Designing a nanobody against a YdhG-like domain-containing protein

The target is a YdhG-like domain-containing protein: MPLRPAEGAPEKLIPVFQELKKLLVPFAAGLKVTDEPRHYALTGPSTPASRGKEVWFGGAVVAKRYVSFHLMPVYAFPDLLRNVSPALKQRMQGKSCFNFTRIDPELISELKRLVKSGYARFKKEGLISS

The starting nanobody, numbered sequentially along its chain, is: QVQLVESGGGLVQAGGSLRLSCAASGFTLIPFEEAWYRQAPGKEREWVAAIFILSGFTKYADSVKGRFTISRDNAKNTVYLQMNSLKPEDTAVYYCYVFGRGEYWGQGTQVTVSA

Predicted complex (target, then binder):
Amino acid sequence: MPLRPAEGAPEKLIPVFQELKKLLVPFAAGLKVTDEPRHYALTGPSTPASRGKEVWFGGAVVAKRYVSFHLMPVYAFPDLLRNVSPALKQRMQGKSCFNFTRIDPELISELKRLVKSGYARFKKEGLISS
Amino acid sequence: QVQLVESGGGLVQAGGSLRLSCAASGFTLIPFEEAWYRQAPGKEREWVAAIFILSGFTKYADSVKGRFTISRDNAKNTVYLQMNSLKPEDTAVYYCYVFGRGEYWGQGTQVTVSA
């Protein structure tokens, strides 16, 4: 099923969503952007490395009890998680989703660096051609 | 509109081989992972094998390692599970699983291994 915002999510999650969205906005050039009140996503265009299909880079979505931040480079290349702090790892669900109920500046700064590393890795692998 | 169609199941004697196929259609995004799961009657669905499509990395459950091989034909958008040295314990419904922008499951194909 496609990723969708949850109905009835608390308004207090909107500021969290906005902060997480800011981590992705700098990388939007040359990518397909979904920009909605409770859902932001970046999708790379088709390349030879993606076998002629689009590639999801990441996104933020307001879920029922938290904001989910998805960073697909860490799913595809788990070595990117090698030096991630235990605190950030505790926010992970699955292989590429980080859940937040509030802004934690140290975790947001760490996540920002991880997004940059993920973007660089997708470029290195030919999945984003800019 | 996304569809996963498994095929290749059947009845086979212990020690025999089968190849399962999972044909995928309707995806606009390249998936990140395709996997096989299986479920025996009265038991929980269990993971069998996975392929991480962008890296080509493969993983196997200990119970099938060395006997099963997961592979992909990118032109046909089809993933295979080659099952060798089959045992009665491998009897189950086998499900294709794909992770992309969401989780997707096939309807399953029956594998029955007779003694």

Every structure and binding effect described here is computed rather than measured.

Consider R101Y in CDR3, which is predicted to leave binding about the same. Binder R101 hydrogen-bonds to target H39 and rests against W56. Tyrosine does both and also reaches target L3 and A41, yet the broader contact brings no clear benefit. The starting sequence remains the incumbent, the best design so far and the one on which each new design is built.

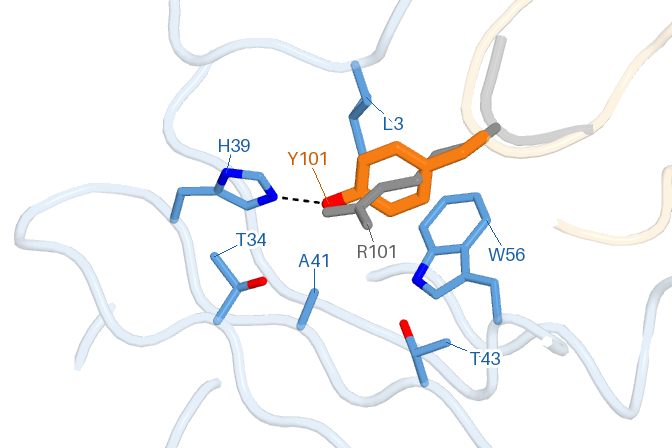
R101Y with target L3, H39, A41 and W56, showing the old side chain in gray, the new one in orange and target residues in blue. Here and below, any dashes link polar atoms that lie close in one sampled model; a bond that most other predictions lack is treated as absent in the text.

For the binder in complex with the target, S55R in CDR2 is computed to enhance affinity. Serine only grazes target A76 and F77, whereas arginine lies against both and extends to P78. Its long aliphatic stem probably covers a nonpolar patch that serine is too short to use. The S55R design becomes the incumbent.

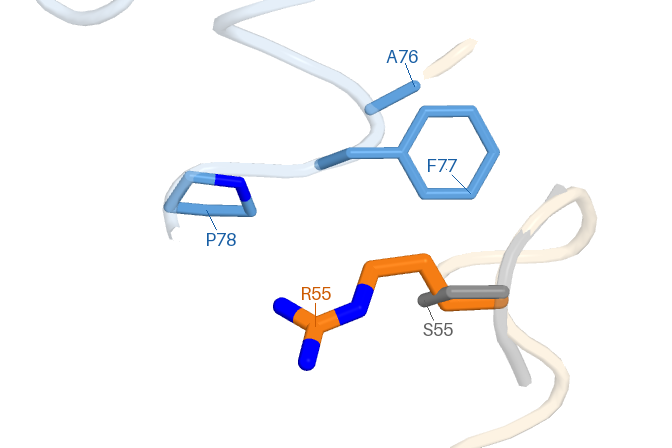
S55R beside target A76, F77 and P78.

The binder bearing L29I and F32W in CDR1 and R101H in CDR3 is predicted to underperform the incumbent. Binder F32 sits in a hydrophobic pocket formed by target V55, W56, M72, Y75, A76 and F122, and tryptophan keeps all of these but W56. Binder I29 trades target V55 for T43 and W56, while binder H101 lacks the hydrogen bond to target H39. The salt bridge from binder E33 to target K95 also disappears. No single replacement can be blamed, and none is kept.

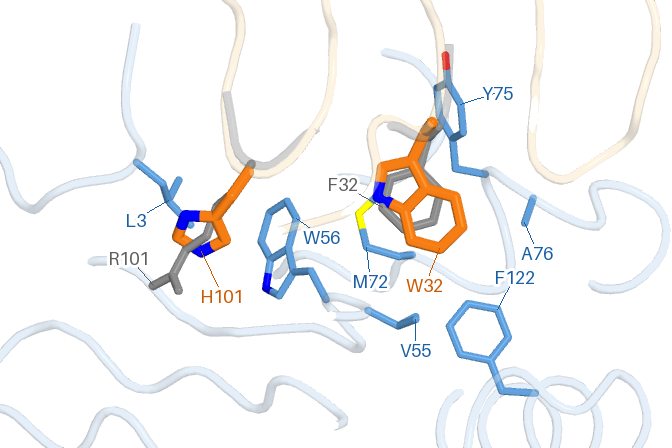
F32W and R101H with target L3, V55, W56, M72, Y75, A76 and F122.

In terms of predicted binding, R55T makes the binder inferior to the incumbent. Threonine only brushes target A76 and F77 and misses P78, much as serine does. This supports the idea that the position needs reach, and binder R55 stays.

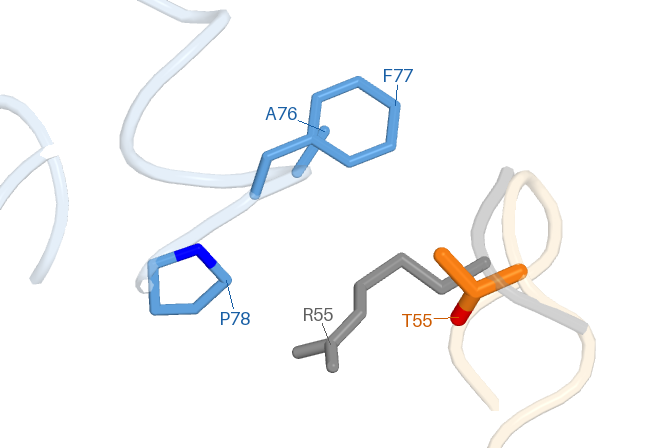
R55T beside target A76, F77 and P78.

Consider E33N, L54Q and F99L, one in each CDR, which together are predicted to worsen binding greatly. In the incumbent, binder E33 hydrogen-bonds to target Y75 and pairs with K95, binder L54 touches target L127, and binder F99 leans on target M72 and Y75. The variant cannot be placed reliably on the target, so its contacts are unknown. Losing a charge and nonpolar surface at once may be too costly, and all three replacements are dropped.

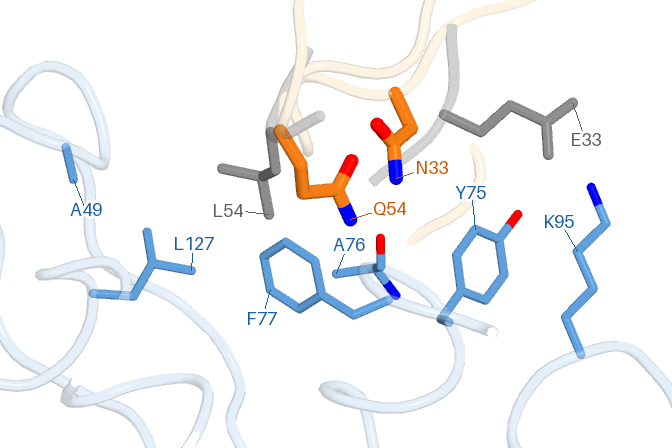
L54Q and E33N laid onto the incumbent's pose, with target Y75, A76, F77, K95 and L127.

For the modelled complex, the combination of L54R, R55Y and R101N sharply reduces affinity. It replaces the leucine that meets target L127, the arginine that covers target A76, F77 and P78, and the arginine that bonds to target H39. No trustworthy binding arrangement emerges, so the damage cannot be traced to one site. The incumbent stands.

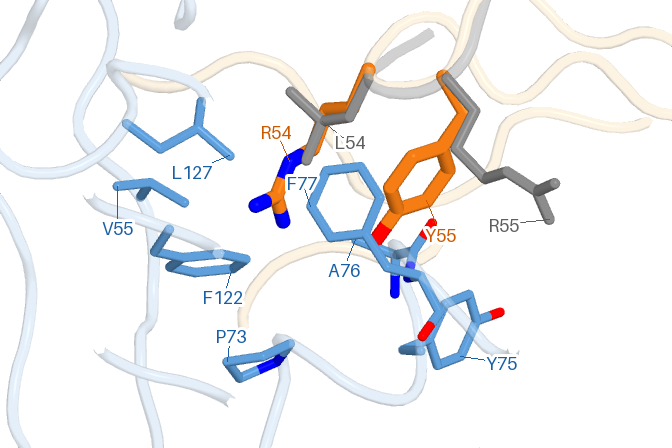
R55Y and L54R laid onto the incumbent's pose, with target Y75, A76, F77, F122 and L127.

The binder bearing R55L is computed to fall far short of the incumbent. Leucine still contacts target A76 and F77 but not P78. Elsewhere, hydrogen bonds vanish between the binder F27 backbone and target K53, and between binder framework residue N74 and target R51. Nonpolar contact alone thus seems insufficient, and arginine's length or charged tip may help seat the whole binder. R55 is retained.

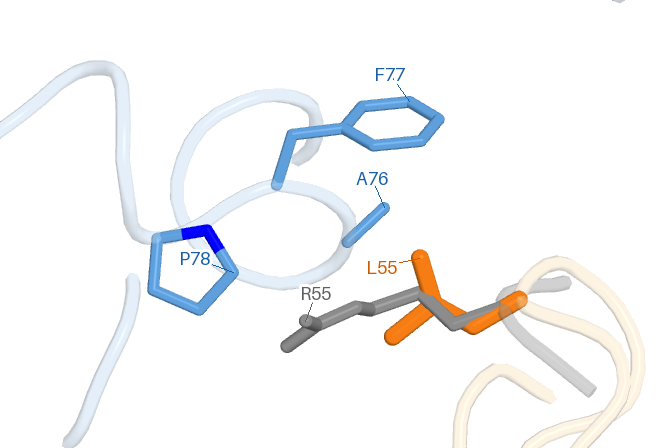
R55L beside target A76, F77 and P78.

In terms of binding the target, L29F is expected to put the binder on par with the incumbent. Leucine touches target E54 and V55, while phenylalanine here touches only E54. Binder R101 also switches its hydrogen bond from target H39 to T43. These shifts appear to matter little overall, and the design is not adopted.

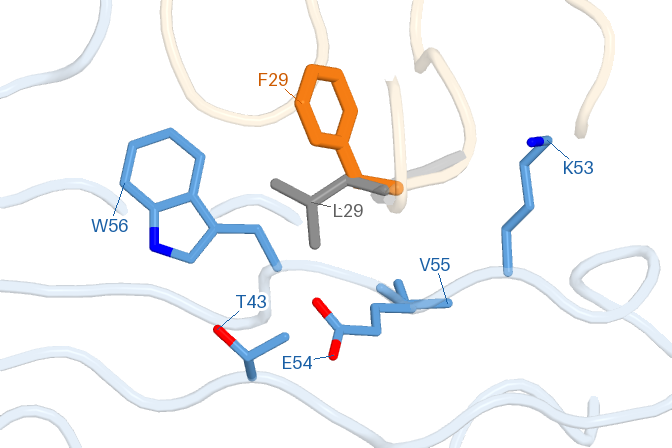
L29F with target T43, K53, E54, V55 and W56.

Consider I30L in CDR1, which weakens predicted binding. Binder I30 nestles against target S50, R51, K53 and V55, and shares a backbone hydrogen bond with E54. Leucine preserves that bond but loses target R51 and K53, and binder I53 also parts from target R51. Because the two side chains are the same size, isoleucine's branching near the backbone probably fits this target loop better. I30 stays.

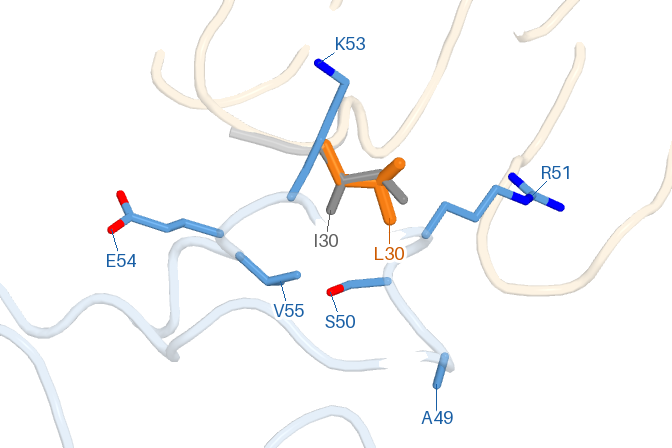
I30L with target S50, R51, K53, E54 and V55.

For the binder in complex with the target, L29F combined with G100A and G102S in CDR3 is predicted to enhance affinity. This time binder F29 keeps leucine's contacts with target E54 and V55 and adds T43 and W56. Binder A100 only skims target W56, and binder S102 only skims target L3, little different from the glycines. Since L29F alone is neutral in the predictions, the gain seems to require at least one of the CDR3 replacements, perhaps because losing glycine stiffens the loop. All three pass into the new incumbent.

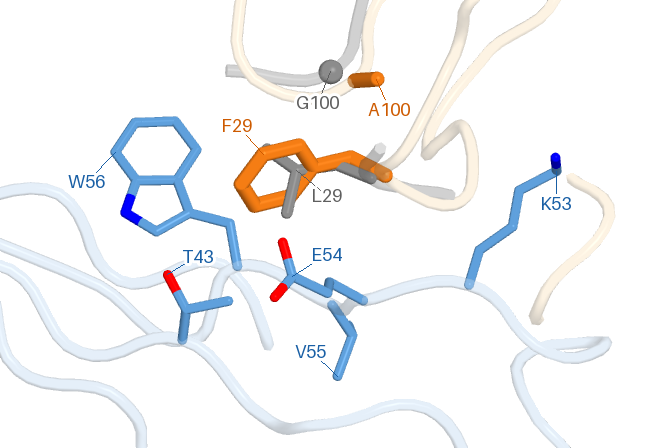
L29F and G100A with target T43, K53, E54, V55 and W56.

The binder bearing I30M underperforms the incumbent in modelled binding. Methionine holds on to target S50 and V55 and the backbone bond to E54, but like leucine it gives up target R51. Neighbouring binder F29 also loses target V55. This again suggests a preference for isoleucine's compact, beta-branched shape, and I30 is kept.

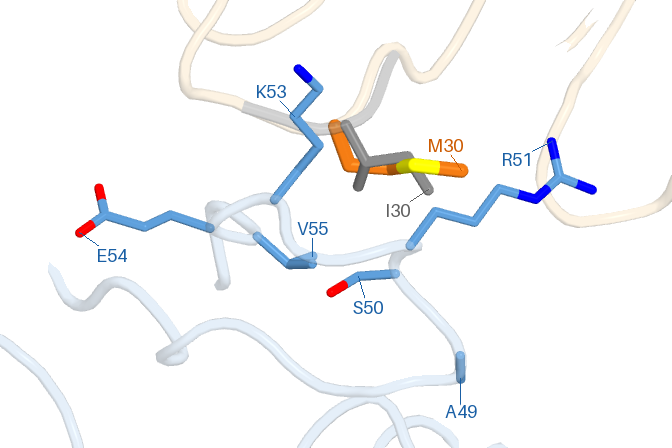
I30M with target S50, R51, K53, E54 and V55.

In terms of computed binding, F57E in CDR2 makes the binder superior to the incumbent. Neither side chain has a lasting contact with the target, so direct contacts do not explain the result. Nearby, binder R55 gains a hydrogen bond to the backbone of target Y75 while ceasing to lie against A76, which hints at an indirect effect on the loop. The F57E design becomes the incumbent.

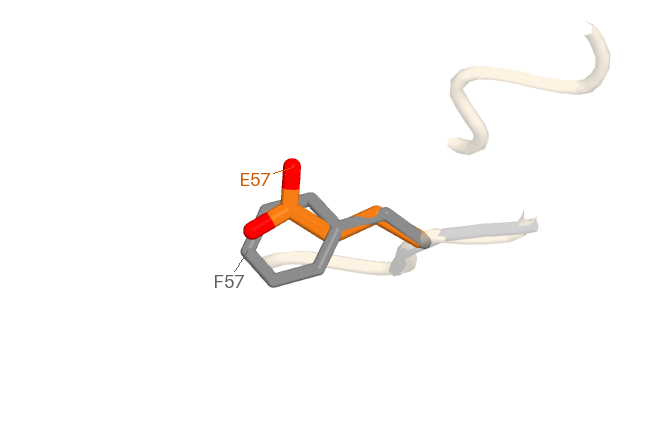
F57E, with no target residue close enough to be drawn.

Consider F32L, which is expected to worsen binding. Of the target pocket around the phenylalanine, leucine reaches only M72 and Y75, leaving V55, W56, A76 and F122. Binder F99 also loses target W56, and binder R101 its bond to target H39. The smaller side chain probably underfills the pocket, and F32 stays.

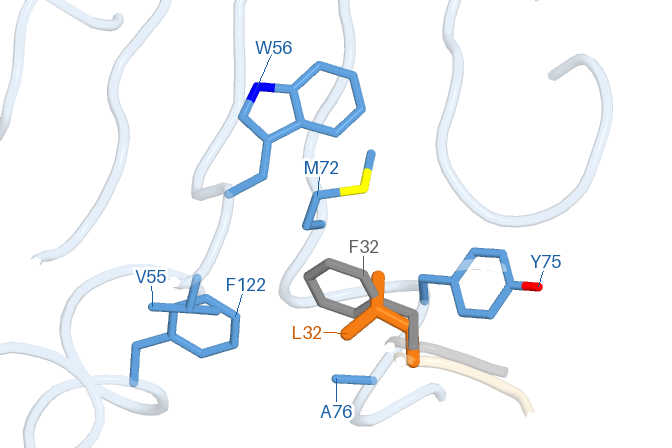
F32L among target V55, W56, M72, Y75, A76 and F122.

For the complex with the target, the variant with F29L, P31V and R55T has a much lower predicted affinity. Binder L29 touches only target E54. Binder T55 keeps target F77 but loses P78 and arginine's hydrogen bonds to the backbone of target Y75 and A76. Binder position 31 has no persistent contact either way, although proline may shape CDR1, and adjacent F32 loses target V55, W56 and F122. R55T is unfavorable alone and likely contributes, but the shares are unknown. The incumbent is unchanged.

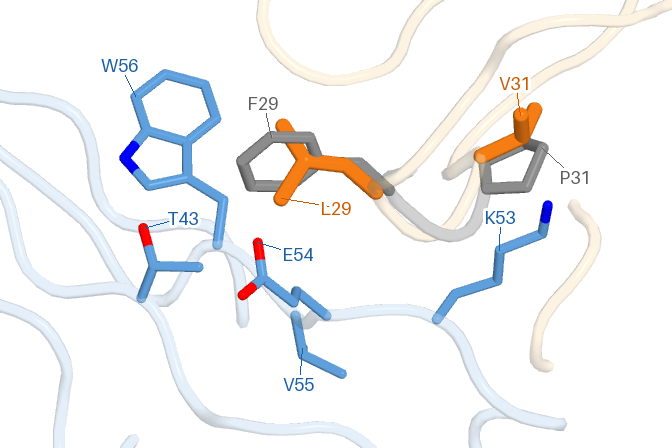
F29L and P31V with target T43, K53, E54, V55 and W56.

The binder bearing F29L, F52M and R55S is predicted to trail the incumbent by a wide margin. In CDR2, binder M52 settles against target Y75, which F52 only grazes. However, binder L29 again retains just target E54, and binder S55 retains just target F77, without the hydrogen bonds to the target backbone. Like the previous design, this one shortens binder positions 29 and 55 together, a plausible common cause. It is set aside.

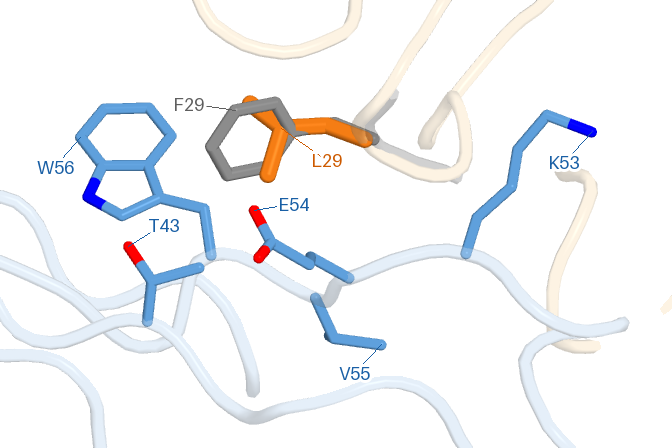
F29L with target T43, K53, E54, V55 and W56.

In terms of modelled binding, F32H leaves the binder inferior to the incumbent. Histidine maintains contact with target M72, Y75 and A76 but not V55, W56 or F122. Binder F29 also loses target V55, and binder F99 loses target W56. A smaller, more polar ring seems a poor match for this hydrophobic pocket, so F32 is retained.

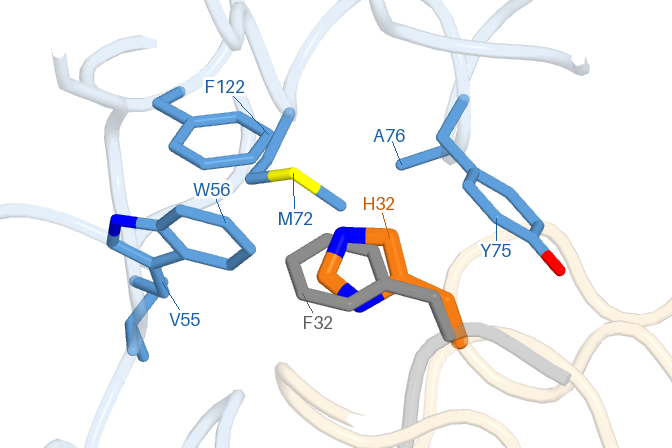
F32H among target V55, W56, M72, Y75, A76 and F122.

Consider L54I in CDR2, which is computed to make little difference to binding. Leucine contacts target A76 and L127, while isoleucine contacts target A76 and F77. One nonpolar contact apparently substitutes for another, and the incumbent keeps L54.

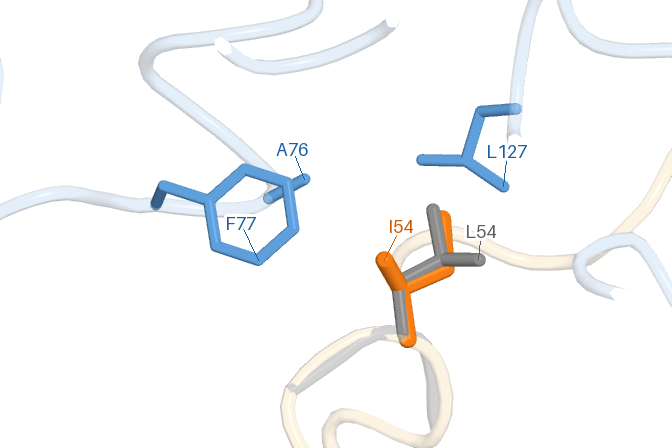
L54I beside target A76, F77 and L127.

The best design overall carries L29F, S55R, F57E, G100A and G102S. Its interface is modelled with confidence, and it is predicted to bind far better than the starting nanobody. Its sequence is: QVQLVESGGGLVQAGGSLRLSCAASGFTFIPFEEAWYRQAPGKEREWVAAIFILRGETKYADSVKGRFTISRDNAKNTVYLQMNSLKPEDTAVYYCYVFARSEYWGQGTQVTVSA

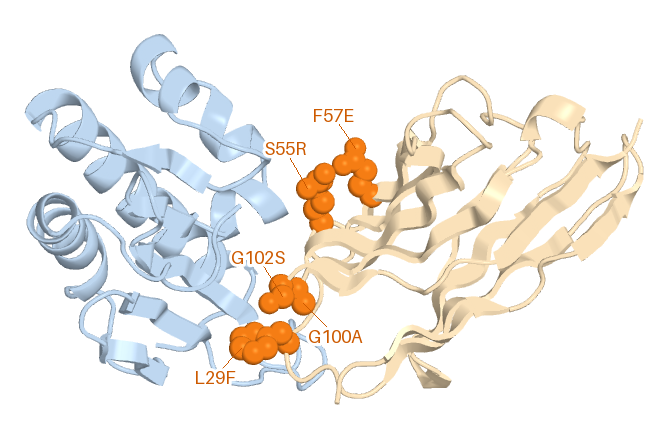
The whole final complex, with the target in pale blue, the binder in pale orange and side chains that differ from the start as orange spheres.

The predictions favor a binder anchored through CDR1. Binder position 32 does best with phenylalanine in the pocket lined by target V55, W56, M72, Y75, A76 and F122. Binder position 30 does best with isoleucine, its backbone bonded to target E54. In CDR2, position 55 favors arginine, which spans target F77 and P78 and hydrogen-bonds to the backbone of target Y75 and A76. Glutamate is preferred over phenylalanine at binder position 57 despite making no steady contact, and binder F29, A100 and S102 are favored as a set.

Binder E33, paired with target Y75 and K95, and binder F99, against target W56, M72 and Y75, look worth preserving, although neither is tested alone. There is some latitude at binder position 54, which accepts isoleucine, and at 101, which accepts tyrosine. The predictions argue against leucine or histidine at binder position 32, leucine or methionine at 30, and short polar side chains or leucine at 55.